The site on BbsC, a bacterial 2-[hydroxy(phenyl)methyl]-succinyl-CoA dehydrogenase subunit, poses a mixed chemical problem. Its helices and loops present acids, lysines, aromatic rings and backbone groups, and a binder has to replace the hydrogen bonds to water of any polar atoms it buries. The binder here is a nanobody. All structures and binding effects below are inferred by computation, not observed in experiments.

Target sequence: MGSFKDRVVLIESVGDDIAYAIARKVASKGAKLALFDIDGKNTSDIVARLKEDGIEALGVTGDPADCTGVKQAIGVIMEKYGKIDVLINNSDYFVENDIVETKAQGWYQGAKNNIDPAFFLCREVIPIMRKQSYGRIVNIGSIEYLGLPQTSVYSAAKSSMLGFTRSLALETANDKITVNWVVKGTIHKSNMSQEQEEKMAAKIPVQKLGTPEDVAGAVTFFAADTSKFITGQTFFVCGGKSLSFSMSI

Starting nanobody: QVQLQESGGGLVQAGGSLKLSCTASGLTRGANRMGWFRQIARKKREFVASIAVFSTRTNYLDSVKGRFIISRDDAKNTLYLQMNSLKPEDTAVYYCAATIYYGGSTRGDRTTYWGQGTQVTVSS

Folding the sequences together gives this model.
Amino acid sequence: MGSFKDRVVLIESVGDDIAYAIARKVASKGAKLALFDIDGKNTSDIVARLKEDGIEALGVTGDPADCTGVKQAIGVIMEKYGKIDVLINNSDYFVENDIVETKAQGWYQGAKNNIDPAFFLCREVIPIMRKQSYGRIVNIGSIEYLGLPQTSVYSAAKSSMLGFTRSLALETANDKITVNWVVKGTIHKSNMSQEQEEKMAAKIPVQKLGTPEDVAGAVTFFAADTSKFITGQTFFVCGGKSLSFSMSI
Amino acid sequence: QVQLQESGGGLVQAGGSLKLSCTASGLTRGANRMGWFRQIARKKREFVASIAVFSTRTNYLDSVKGRFIISRDDAKNTLYLQMNSLKPEDTAVYYCAATIYYGGSTRGDRTTYWGQGTQVTVSS
């Protein structure tokens, strides 16, 4: 009866509440979880938190921005579950920068942290999904891909996911694989002050910050069997904030 | 596990110089900013200097500007504080700090890690 019964859902970057909300939502619908993060504390914490909810999950620690690390992690997941039906790419490593103060390595580090995980994971997982004749890839982006001052490194990295998502969607369309992009706006975090929250909410048409559950709802919609005709799409979860930008966007 | 280790403290005469070092380990994706704080006896810990990682951007406490130079070896993940023209008022325990931002652009998921501190004593 669960819409994700017997589905193996791989989530990369699991140190935030968005990853937890996704994991909990798909597991409540019957999914098996593989949770991959560079930081062993993040994997241990989310596995323990899910266990308190009665949810078992496989935690895997490794560097998703490293080709060898990704191959090893996929090997562990395949040994445990024998398949990967859903890939959620959740890397989101904010960096603030001034263009002339940024060293060249800062540019490359921004790309490594924010782009490379999705690239390496898609490269390893798509062949698996092709053999299965089933796949769902959901990339999670951020509205700052449209540009803000002092974020040229971050915004460039996030915007790259538009072309990446669309290209892979076309490339895999005949394989029963969909590839979509969920672009989050300003999402509530537990350590925000009430004053900070109110100030940010005032800039959003719905007058509220989003929640991790708002993002998880969209992600699970694209990850479901019923979304088989939806691919290559950009979907904003932003409370209308994206409409503050150009109509061409 | 993130660990910060300071070194280079000690006793120095007024007008002298010291160079503090801080080596960071366990920073899997690196810090966004690193910095130095100090605690003068019976006072609150105060900011001294910071540097954005992979950046030339630095900030200084006004009273140390021009005398202290913060720098970082990006390859070794090591933070330095060159302290020149030292005054007795600079006597303090100096702490290294590293800040990591998780998640999106709101900076909401900030975590700061601290070292154990190194004593700097400036004699008159």

Numbering runs sequentially along each chain rather than by an antibody scheme. Each mutant is compared with the parent, the best design so far, and its edits carry forward only if it is predicted to bind better.

## Mutant 1: positions 54, 56 and 109

F54W, T56V and D109E together are predicted to bind worse. In the parent's CDR2, F54 lies against target Q105, G106 and Q109, and T56 hydrogen-bonds to the backbone of target E101. In CDR3, D109 rests on target K189. Tryptophan adds bulk and valine removes a hydroxyl, but the mutant cannot be placed reliably, and no edit can be singled out.

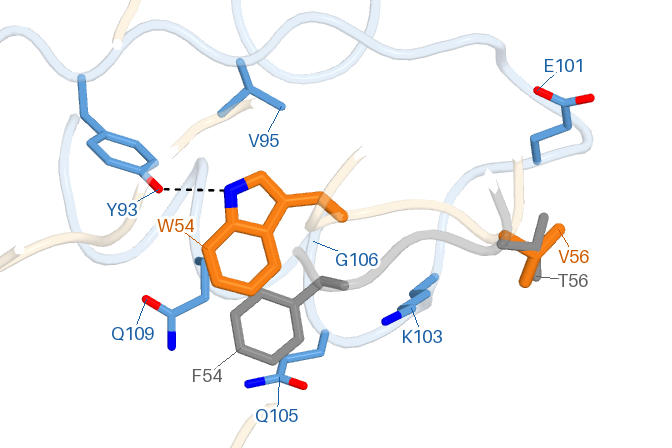
F54W and T56V near target E101, K103 and Q109, with old side chains gray, new ones orange and target residues blue. Here and below, any dashes link polar atoms that lie close in one sampled model; a bond that most other predictions lack is treated as absent in the text.

## Mutant 2: positions 54 and 55

With F54I and S55N, the nanobody is predicted to bind far worse. The parent's F54 shares a backbone hydrogen bond with target K103, while S55 bonds to the backbone of target E101. The new contacts are uncertain, though a branched chain and a larger amide may fit this close approach poorly.

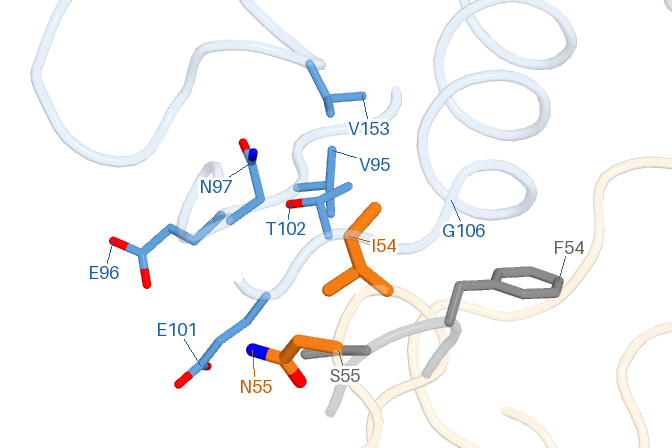
F54I and S55N beside target E101, T102 and G106.

## Mutant 3: positions 57, 106 and 107

The combination of R57S, T106S and R107G is predicted to bind worse. In the parent, R57 and R107 form salt bridges with target E101 and E96 respectively, and T106 hydrogen-bonds to target K189. Removing positive charge opposite these acids is a plausible cost, although there is no dependable model of the mutant complex.

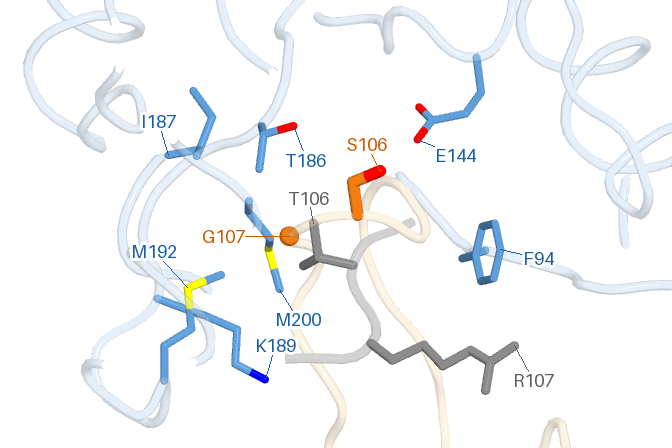
T106S and R107G among target F94, E144, K189 and M200.

## Mutant 4: position 57

R57A alone is predicted to bind worse. The parent's arginine lies along target E101 and pairs with its carboxylate. The mutant's placement is unresolved, but alanine has neither the reach nor the charge to do the same, which suggests that R57S contributes to the previous result.

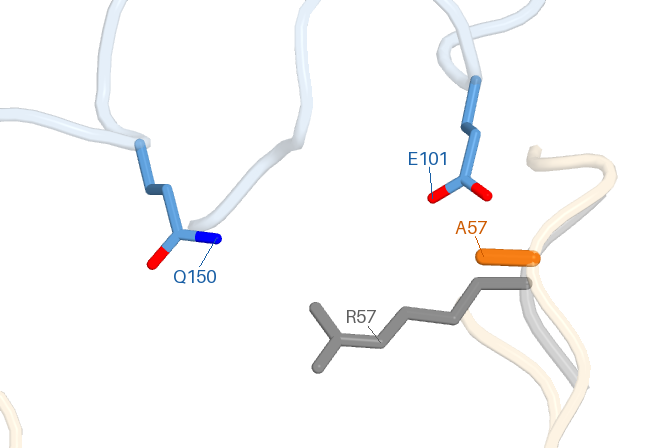
R57A with target E101 and Q150.

## Mutant 5: positions 56, 108 and 109

The mutant carrying T56E, G108A and D109E is predicted to bind far worse. The parent's T56 bonds to target E101, its G108 backbone bonds to target N191, and its D109 touches target K189. Glutamate at 56 might repel the target's acid, and alanine might restrict CDR3. With combined edits and no settled pose, both ideas remain conjecture.

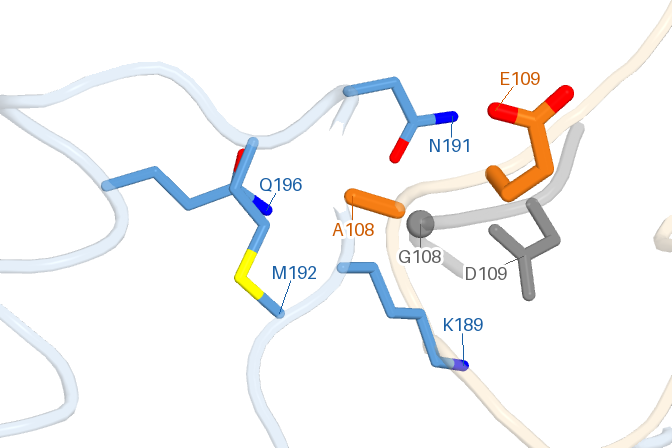
D109E and G108A, laid onto the parent's pose, near target K189, N191, M192 and Q196.

## Mutant 6: position 101

Y101H is predicted to bind about as well as the parent, and is not kept. Histidine sits against target F94 just as tyrosine does, so this contact appears not to need the phenolic hydroxyl.

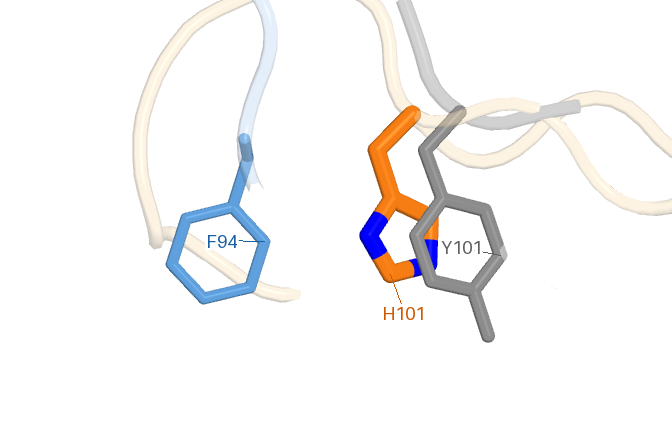
Y101H next to target F94.

## Mutant 7: positions 29 and 109

Pairing R29N with D109S gives a design predicted to bind worse. In the parent's CDR1, R29 stretches across target I38, Y93 and N113 and hydrogen-bonds to the last, while D109 in CDR3 meets target K189. Shorter side chains may fail to reach these partners, but the model leaves their positions uncertain.

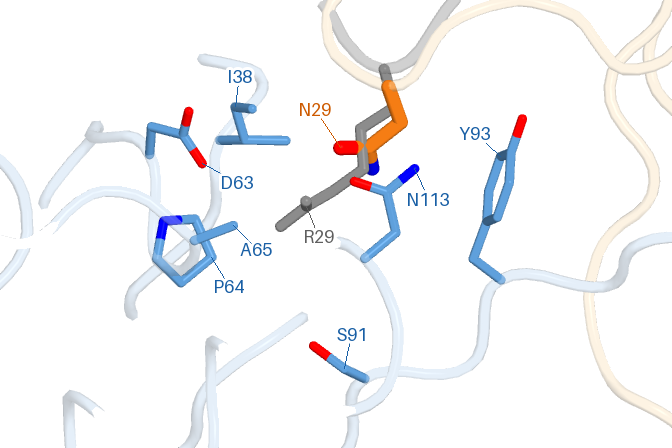
R29N near target I38, D63, Y93 and N113.

## Mutant 8: position 56

T56R is predicted to bind far worse. The parent's threonine sits where binder backbone meets the backbone of target E101. Arginine might seem a natural partner for that glutamate, yet no reliable pose emerges. Local fit probably matters more here than complementary charge.

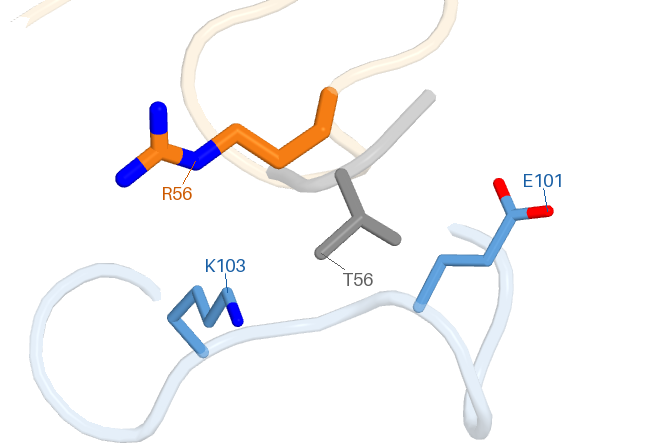
T56R beside target E101 and K103.

## Mutant 9: position 56

With T56I, the design is predicted to bind worse. Isoleucine keeps the backbone-to-backbone bond with target E101 and leans against that residue, but threonine's additional hydrogen bond to the target backbone disappears. Both side chains are beta-branched, which points to the hydroxyl as the useful feature.

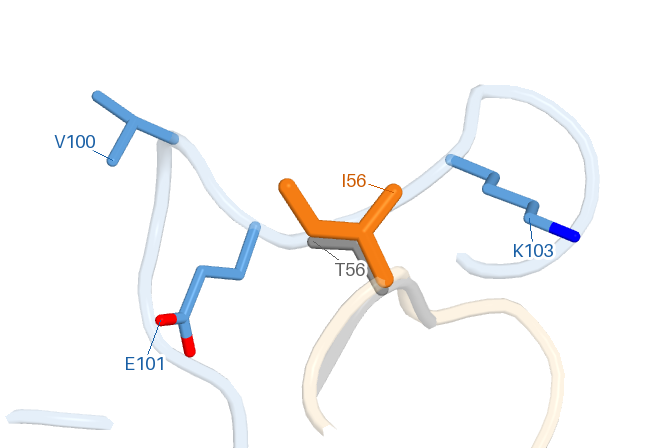
T56I with target V100, E101 and K103.

## Mutant 10: positions 29 and 107

R29K plus R107G is predicted to bind worse. Lysine retains the charge of R29 but lacks its flat guanidinium, which may suit target Y93 and N113. Glycine removes the side chain that meets target F94 and E96 in the parent. The mutant has no trustworthy pose, and the two effects cannot be separated.

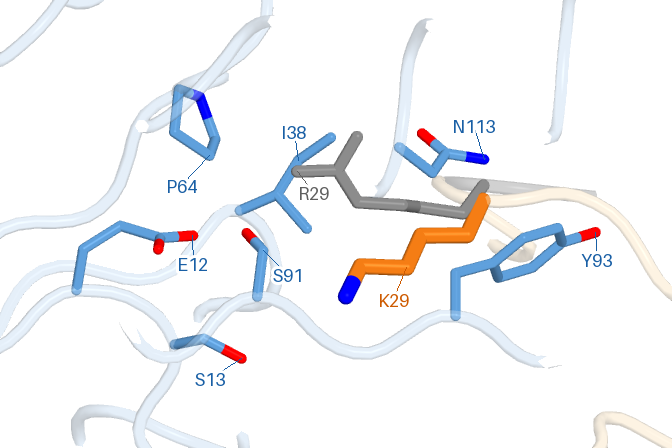
R29K among target I38, Y93 and N113.

## Mutant 11: positions 56 and 110

Combining T56I and R110G yields a nanobody predicted to bind worse. The parent's R110 only grazes target N191, whereas T56 hydrogen-bonds to target E101. The new arrangement is uncertain. T56I is unfavorable alone and could explain the result, so little is learned about position 110.

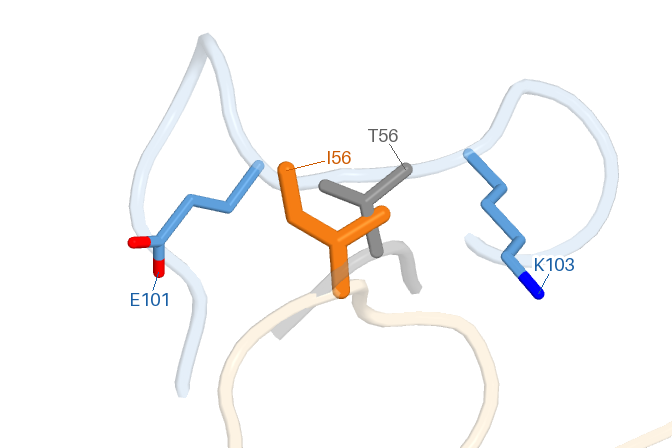
T56I near target E101 and K103.

## Mutant 12: position 102

Y102T is predicted to bind better, and this mutant replaces the starting design as parent. The CDR3 tyrosine brushes target D39 and K189, and threonine retains only a faint contact with K189. These contacts do not explain the gain.

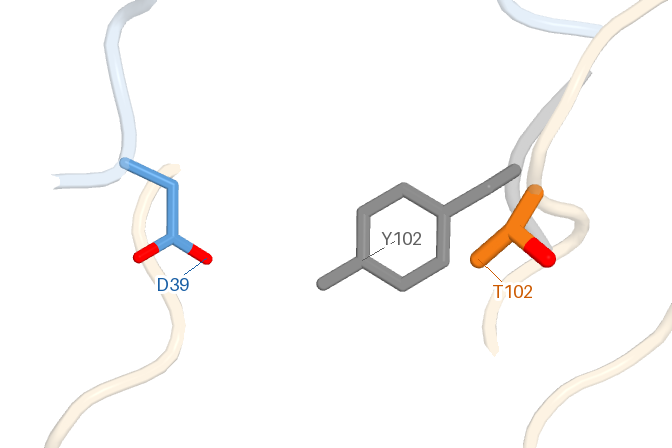
Y102T beside target D39.

## Mutant 13: positions 54 and 109

Together, F54R and D109V are predicted to bind far worse. In this parent, D109 forms a salt bridge with target K189 and a hydrogen bond with target N191, neither of which a valine side chain can make. Arginine replaces the ring lying on target Q105, G106 and Q109 with a positive charge near target K103. Either edit could be costly, and the complex is not modelled with confidence.

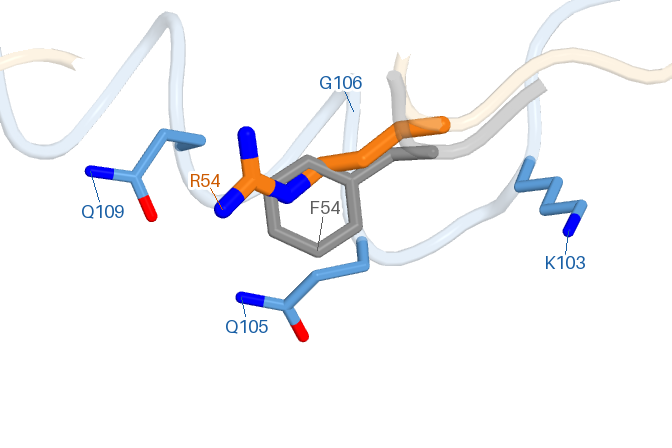
F54R with target K103, Q105, G106 and Q109.

## Mutant 14: position 103

The G103N mutant is predicted to bind better and becomes the parent. Glycine scarcely reaches target K189, but asparagine hydrogen-bonds to target D16 and the backbones of N90 and D92, and rests against Y93. Its amide probably satisfies polar groups that glycine leaves unused.

Nearby, binder G104 gains backbone hydrogen bonds with target D92 and K189, and binder Y101 gains contact with target V95. Binder D109 stops packing against target K189.

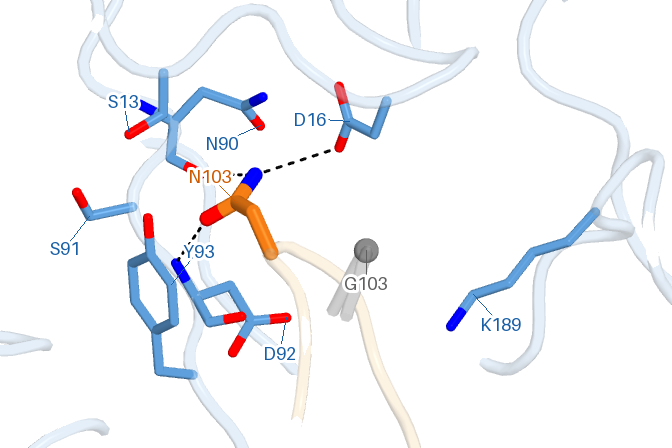
G103N among target D16, N90, D92 and Y93.

## Mutant 15: positions 30, 101 and 107

With G30L, Y101Q and R107G, the nanobody is predicted to bind better, and all three edits carry forward. Leucine covers target Y93 and N113, where glycine has no steady partner. Glutamine trades tyrosine's contact with target V95 for packing and a backbone hydrogen bond with target F94. Glycine at 107 gives up arginine's contacts with target F94, E96 and P149, including the salt bridge, and only skims K189, M192 and M200.

The pose also shifts. Binder Q1 reaches target D39 and K41, and L27 replaces T28 against target I38. Binder R29 leaves target Y93, and N103 loses its bond to target N90. R107G also occurs in two unfavorable mutants, so the gain belongs to this combination and cannot be assigned to one edit.

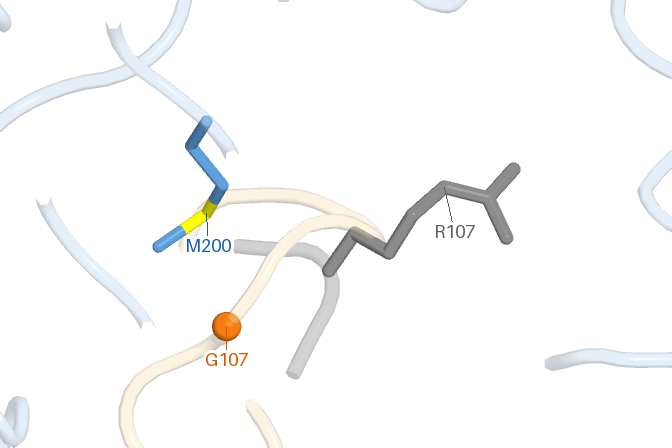
R107G near target M200, with the old binder laid onto the new pose.

## Mutant 16: positions 31 and 102

A31I with T102R is predicted to bind better, and both edits are kept. Neither residue at 31 has a steady target contact. Threonine at 102 now touches target Y93, and arginine keeps that contact, adds a hydrogen bond to it and reaches target G15. This makes T102R the likelier contributor, although it is not tested alone.

The backbones of binder N103 and G108 gain bonds to target K189 and N191 respectively. Binder R29 comes close to target K112, a possible repulsion.

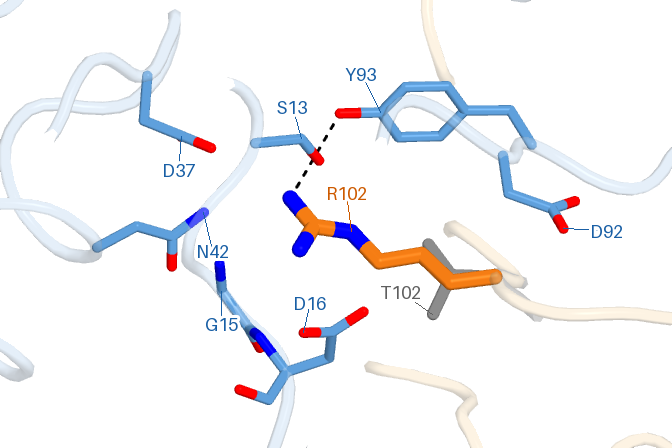
T102R among target G15, D16, D92 and Y93.

## The resulting design

Mutant 16 is the best overall, with a confidently modelled interface, and is predicted to bind far better than the start. Its net edits are G30L, A31I, Y101Q, Y102R, G103N and R107G.

Final sequence: QVQLQESGGGLVQAGGSLKLSCTASGLTRLINRMGWFRQIARKKREFVASIAVFSTRTNYLDSVKGRFIISRDDAKNTLYLQMNSLKPEDTAVYYCAATIQRNGSTGGDRTTYWGQGTQVTVSS

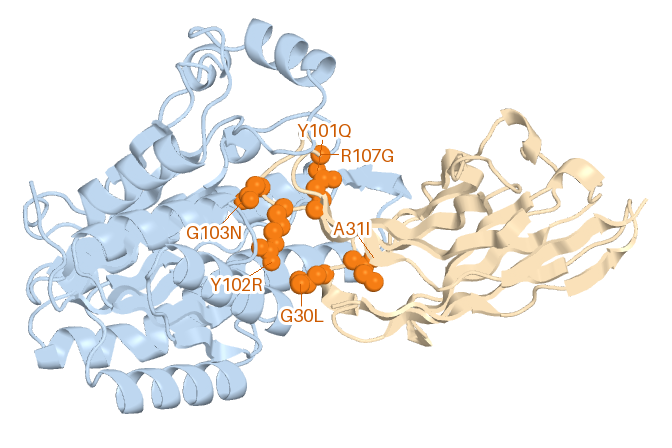
The final complex, with the target pale blue, the binder pale orange and side chains that differ from the start as orange spheres.

## What the target wants

In CDR2, the predictions favor the original residues: phenylalanine at 54 against the target helix, small hydroxyl side chains at 55 and 56 beside the backbone of target E101, and arginine at 57 near target E96 and E101. In CDR1, the favored design has a long arginine at 29, paired with target D63, and a hydrophobic leucine at 30 on target Y93 and N113.

In CDR3, they favor hydrogen bonding along the target loop from D92 to F94. Asparagine at 103 has support from a single edit, while glutamine at 101 and arginine at 102 are supported only in combinations.

The predictions argue most directly against isoleucine or arginine at 56 and alanine at 57. Replacements at 29, 54, 55 and 109 also merit caution, though each is tested only alongside other edits.